The target was immunity protein Imm1, possibly a single domain of it: MTFRSKETLDAWIEEFQQFGYPLVVKVIPQDGSLGRDTGLVGITMMNAQTVTYIEPDVPGGNTWRITFESRDTDLRLGAGGALALSTELAMVSALCAFLETKSHAFVGEDPADADELRPD

The starting nanobody, numbered sequentially along its chain, was: QVQLVESGGGLVQAGDSLTLSCAASGRADFINSIGWFRQHPGKEREFVASINWEGGSTYYADSVKGRFTISRDDVKNMVYLQMNSLKPEDTAVYYCAALLGYTISTDSQDYGYWGQGTQVTVSS

Every gain, loss and tie described here, like every structure, was computed rather than measured.

The first candidate carried Y102P in CDR3, and predicted affinity was essentially unchanged. The tyrosine had packed against target M46 and Q49, whereas proline reached only M46. The aromatic ring seemed dispensable, but the starting design remained the parent, the best design so far.

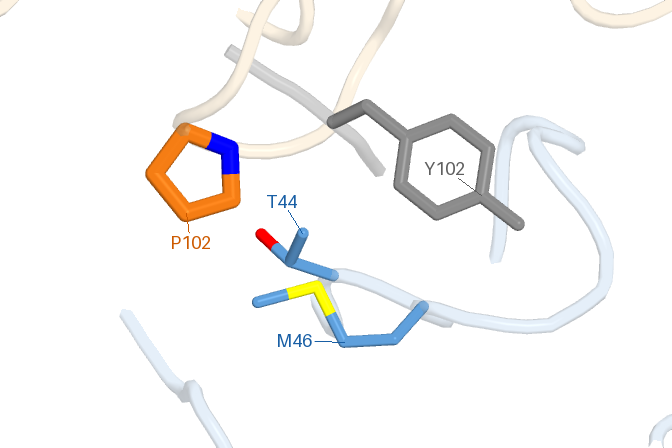
Y102P near target T44 and M46, with the old binder laid onto the new pose, the old side chain gray, the new one orange and target residues blue. Throughout, dashed lines are the polar contacts of just the one model drawn; the text goes by what most predictions agree on, which may be fewer bonds.

D107S, also in CDR3, left predicted binding about level and was not kept. Neither aspartate nor serine made steady contact with the target, so the lost charge probably mattered little.

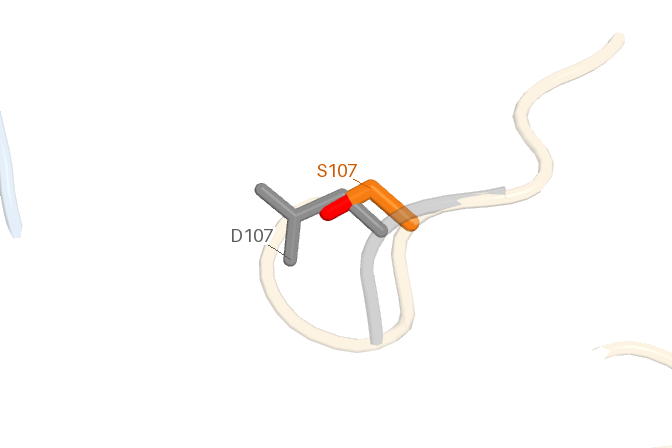
D107S, with no target residue close enough to draw.

Pairing N32H in CDR1 with Y113W in CDR3 decreased predicted affinity. N32 had lacked a steady contact, but Y113 had packed against target T50, V51, S70 and R71, hydrogen bonding to T50 and the backbones of V51 and S70. Tryptophan is larger and lacks the hydroxyl, so it may have fitted poorly. However, the candidate could not be placed reliably, and neither substitution was tested alone.

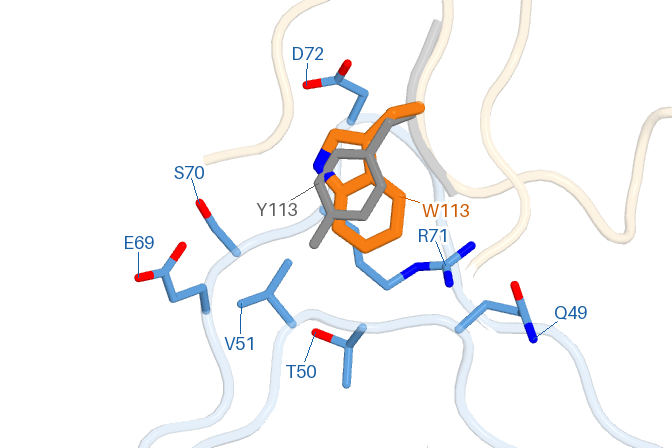
Y113W among target Q49, T50, V51 and E69 through D72.

A candidate with Y102D and G112L in CDR3 underperformed in silico. Its pose was uncertain, leaving the new contacts unknown. Aspartate put a charge where tyrosine had touched the nonpolar target M46, while leucine added bulk where glycine had formed a backbone hydrogen bond with target D72. Either could have been costly.

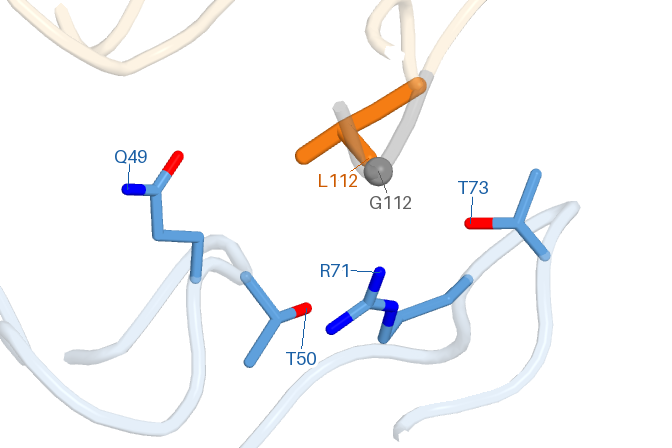
G112L beside target Q49, T50, R71 and T73.

With Q109S and G112P in CDR3, the modelled interaction got stronger. Q109 had only grazed target R71, and serine made no steady contact. P112 kept the backbone bond to target D72, added one to T73 and packed against Q49 and R71, although binder Y113 lost touch with target T50. Proline restricts the backbone and may have held the loop in a suitable shape, though its share was not isolated. Both substitutions entered the parent.

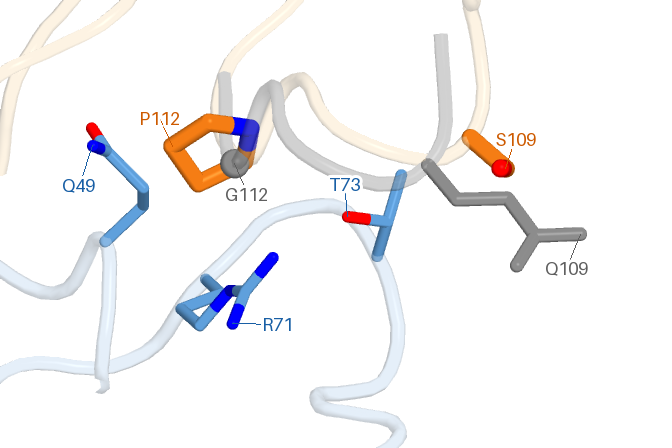
G112P and Q109S with target Q49, R71 and T73.

R27Y in CDR1 together with P112H ranked far lower than this parent. R27 had formed a salt bridge with target E69, hydrogen bonded to Y53 and packed on V51. Tyrosine cannot supply that positive charge, and histidine gave up proline's rigidity. With no dependable pose, these remained possible explanations only.

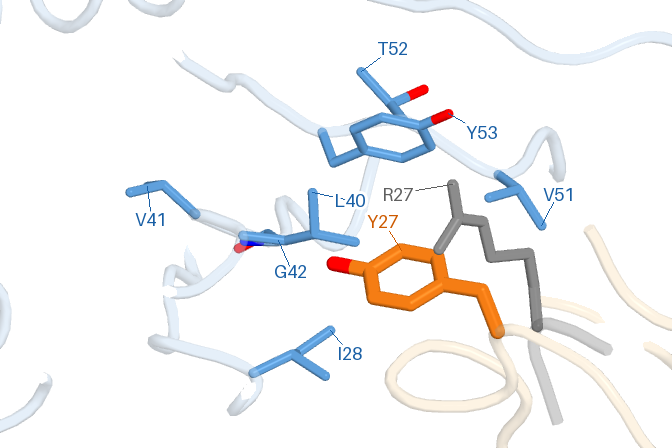
R27Y near target L40, V51 and Y53, with the variant laid onto the earlier design's pose.

When R27Y was combined with L100F in CDR3, predicted binding was much weaker. Y27 packed against target L40, Y53 and E69, but the salt bridge and the hydrogen bond to Y53 were gone. F100 retained leucine's backbone bond to target Q49 and its packing on Q49, T50 and V51. The lost polar contacts were the visible change, but this pair could not clear the phenylalanine.

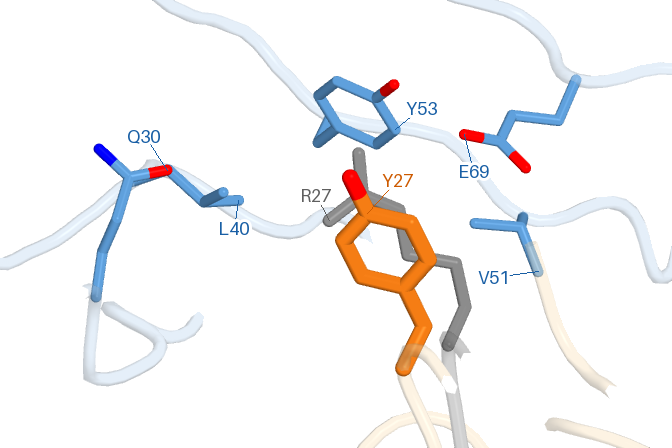
R27Y with target Q30, L40, V51, Y53 and E69.

The neighboring CDR3 substitutions G101I and Y102P increased predicted affinity. Glycine had offered only a backbone bond to target Q49. Isoleucine kept it and added packing on M46 and Q49, while binder D110 gained its own backbone bond to Q49. Y102, which in this parent lay against target V24, gave way to a proline with no steady contact. Since Y102P had been neutral earlier, hydrophobic packing by I101 was the likelier cause, though the two may have cooperated. This candidate became the parent.

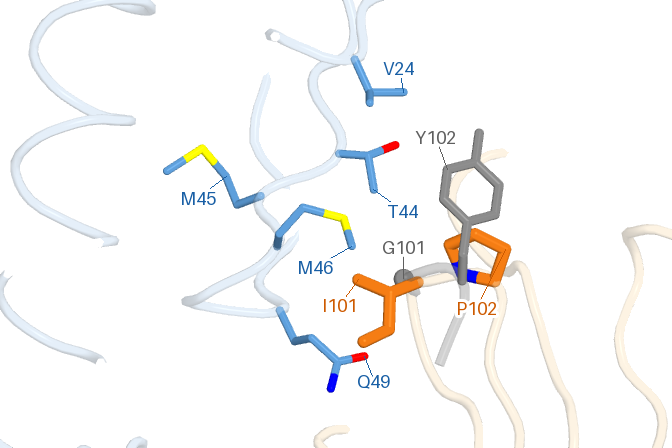
G101I and Y102P near target V24, T44, M45, M46 and Q49.

L100F on its own sharply weakened the modelled interaction. Phenylalanine touched the same target residues as leucine, Q49, T50 and V51, but the backbone bond from binder D110 to target Q49 disappeared, as did the packing of binder R27 on target E69. The larger, flat ring may have nudged its neighbors out of place. It could therefore also have contributed to the earlier drop alongside R27Y.

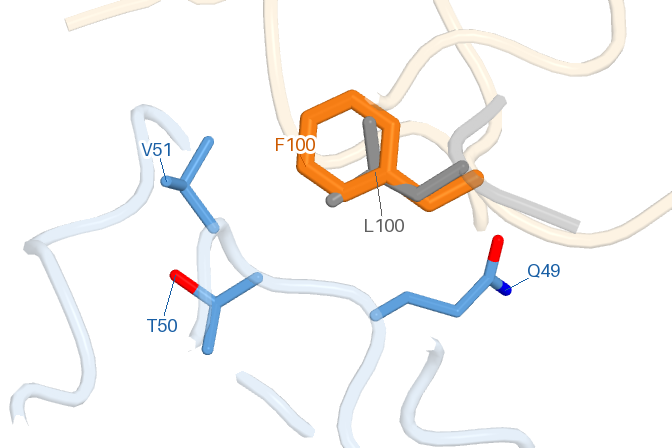
L100F against target Q49, T50 and V51.

A28I in CDR1 outperformed the parent in silico and was carried forward. Neither residue touched the target steadily. Elsewhere, binder P102 gained packing on target M46, while binder R27 lost its packing on E69 but kept the salt bridge. These shifts did not clearly explain the gain, although the branched side chain might have steadied the loop.

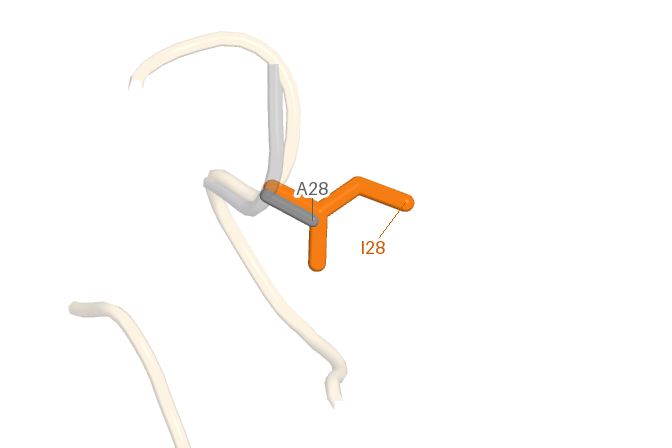
A28I, with no target residue within drawing distance.

Predicted affinity hardly moved with T103V and S108P, and the parent stood. Both CDR3 positions lacked steady target contacts before and after, consistent with their hydroxyls contributing little to the interface.

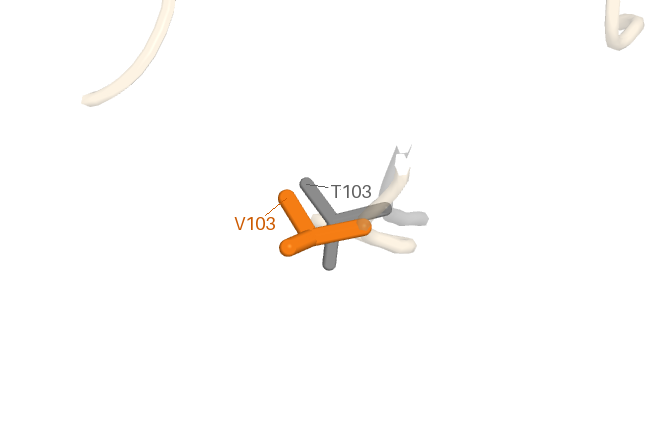
T103V, with no target residue nearby to show.

D29F in CDR1 with L99A in CDR3 brought a large decrease in predicted affinity. Like aspartate, F29 made a backbone bond to target K26 and packed on target I28, and position 99 still only brushed Q49. Binder P102 lost contact with target M46, however, and binder Y111 lost its backbone bond to T73. Removing a negative charge near K26 or trimming a leucine that might support CDR3 could each have been responsible.

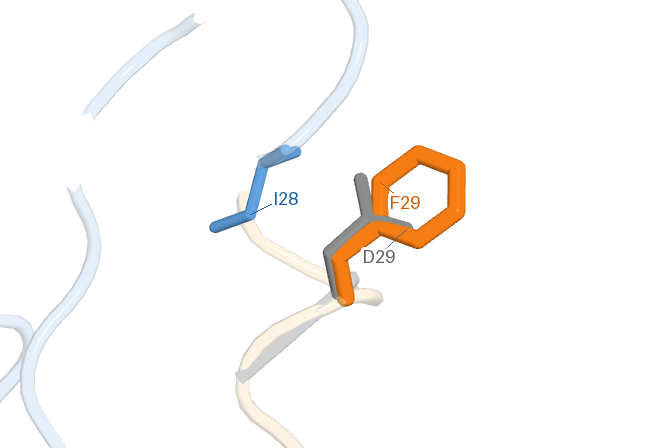
D29F beside target I28.

D107S, retried on the current parent, ranked about the same and was set aside. The position again made no steady target contact with either side chain.

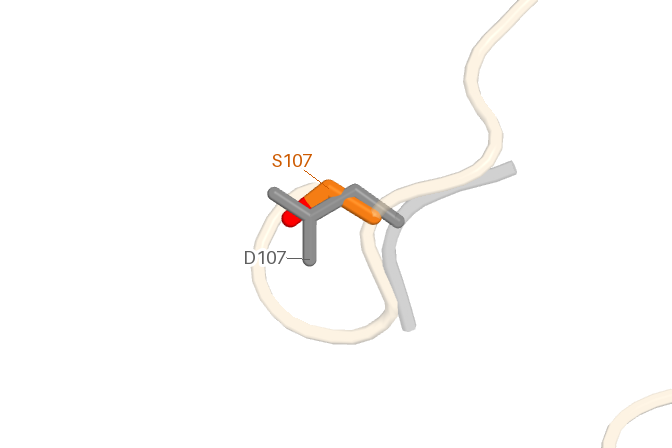
D107S, with no target residue in drawing range.

The candidate bearing D29F and P112L underperformed by a wide margin in silico. F29 again preserved aspartate's contacts. L112 packed on target Q49, T50 and R71 but lacked proline's backbone bonds to D72 and T73. Binder Y111 also lost its bond to T73, and binder Y113 lost its hold on target V51 and R71. Extra packing apparently could not replace this backbone pairing, although D29F, common to two steep declines, may have shared the blame.

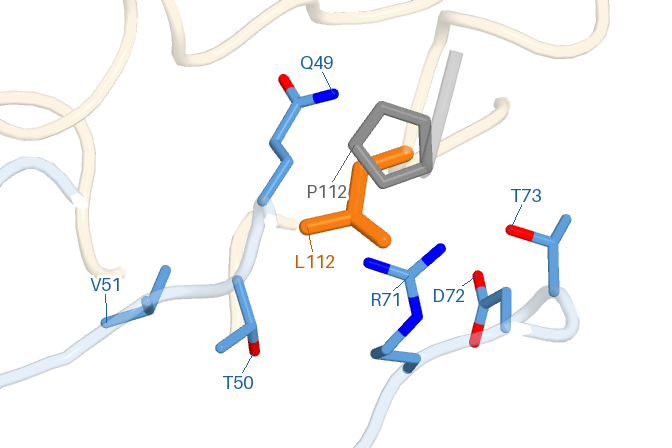
P112L among target Q49, T50, V51, R71, D72 and T73.

T103V alone had no appreciable effect on predicted binding and was not retained. Valine resembles threonine in shape, and neither engaged the target steadily.

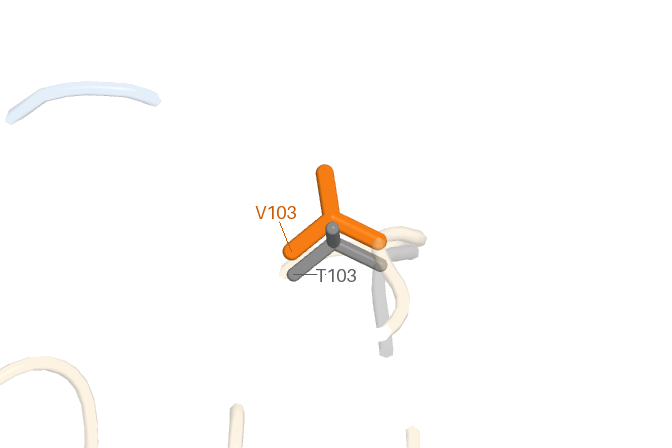
T103V, with no target residue near enough to include.

Changing CDR1 by R27Y and F30I made predicted binding far weaker. Y27 packed on target L40, V51 and Y53 but lacked arginine's salt bridge and hydrogen bond. F30 had spanned target I28, G42, V51, T52 and Y53, whereas the smaller isoleucine reached only V51. Binder Q1 also lost a hydrogen bond to target S70. Both substitutions removed contacts, so the decline could not be assigned to one.

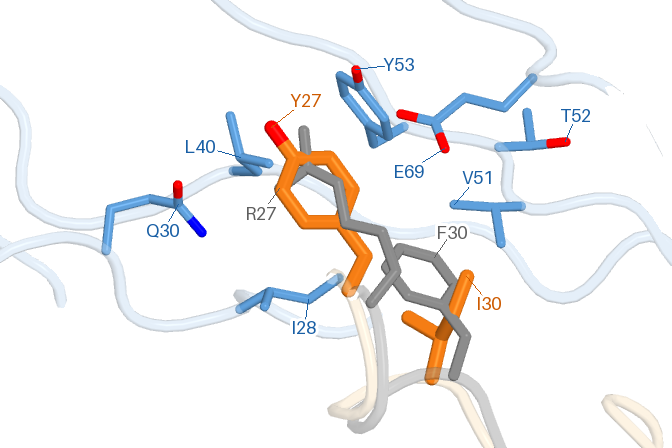
R27Y and F30I with target I28, Q30, L40, V51, T52, Y53 and E69.

The best design overall was thus the parent carrying A28I, G101I, Y102P, Q109S and G112P. It ranked far higher than the starting nanobody and had a confidently predicted interface.

Its sequence was: QVQLVESGGGLVQAGDSLTLSCAASGRIDFINSIGWFRQHPGKEREFVASINWEGGSTYYADSVKGRFTISRDDVKNMVYLQMNSLKPEDTAVYYCAALLIPTISTDSSDYPYWGQGTQVTVSS

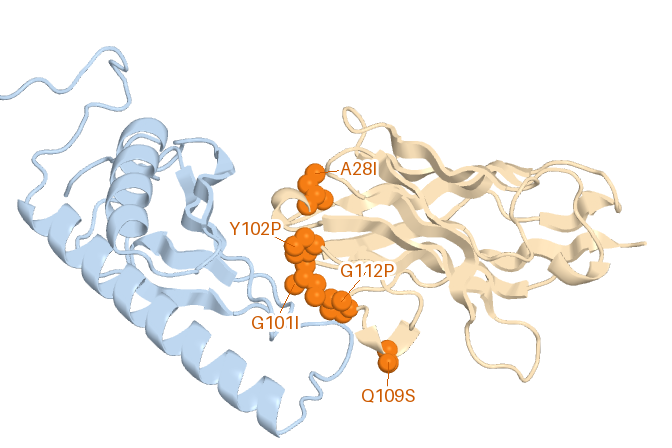
The final complex, with the target pale blue, the binder pale orange and side chains that differ from the start as orange spheres.

For this target, the predictions favored a CDR1 with positively charged R27 facing target E69 and Y53, aromatic F30 covering the strand surface around target I28, G42 and Y53, and D29 retained near target K26. The evidence for these came from contacts and paired substitutions. Isoleucine at binder position 28 helped without steady contact of its own.

In CDR3, the models favored leucine at 100 against target Q49 through V51, hydrophobic I101 and compact P102 by target M46, and proline at 112, whose backbone paired with target D72 and T73. Y113 bonded to the backbones of target V51 and S70, while framework Q1 and W114 added bonds to target E69, S70 and D72. Binder positions 103, 107 and 108 tolerated the changes tried.

The clearest substitution to avoid was L100F. The predictions also disfavored combinations that removed the charge at binder positions 27 or 29, shrank F30, enlarged Y113, or put leucine or histidine at 112.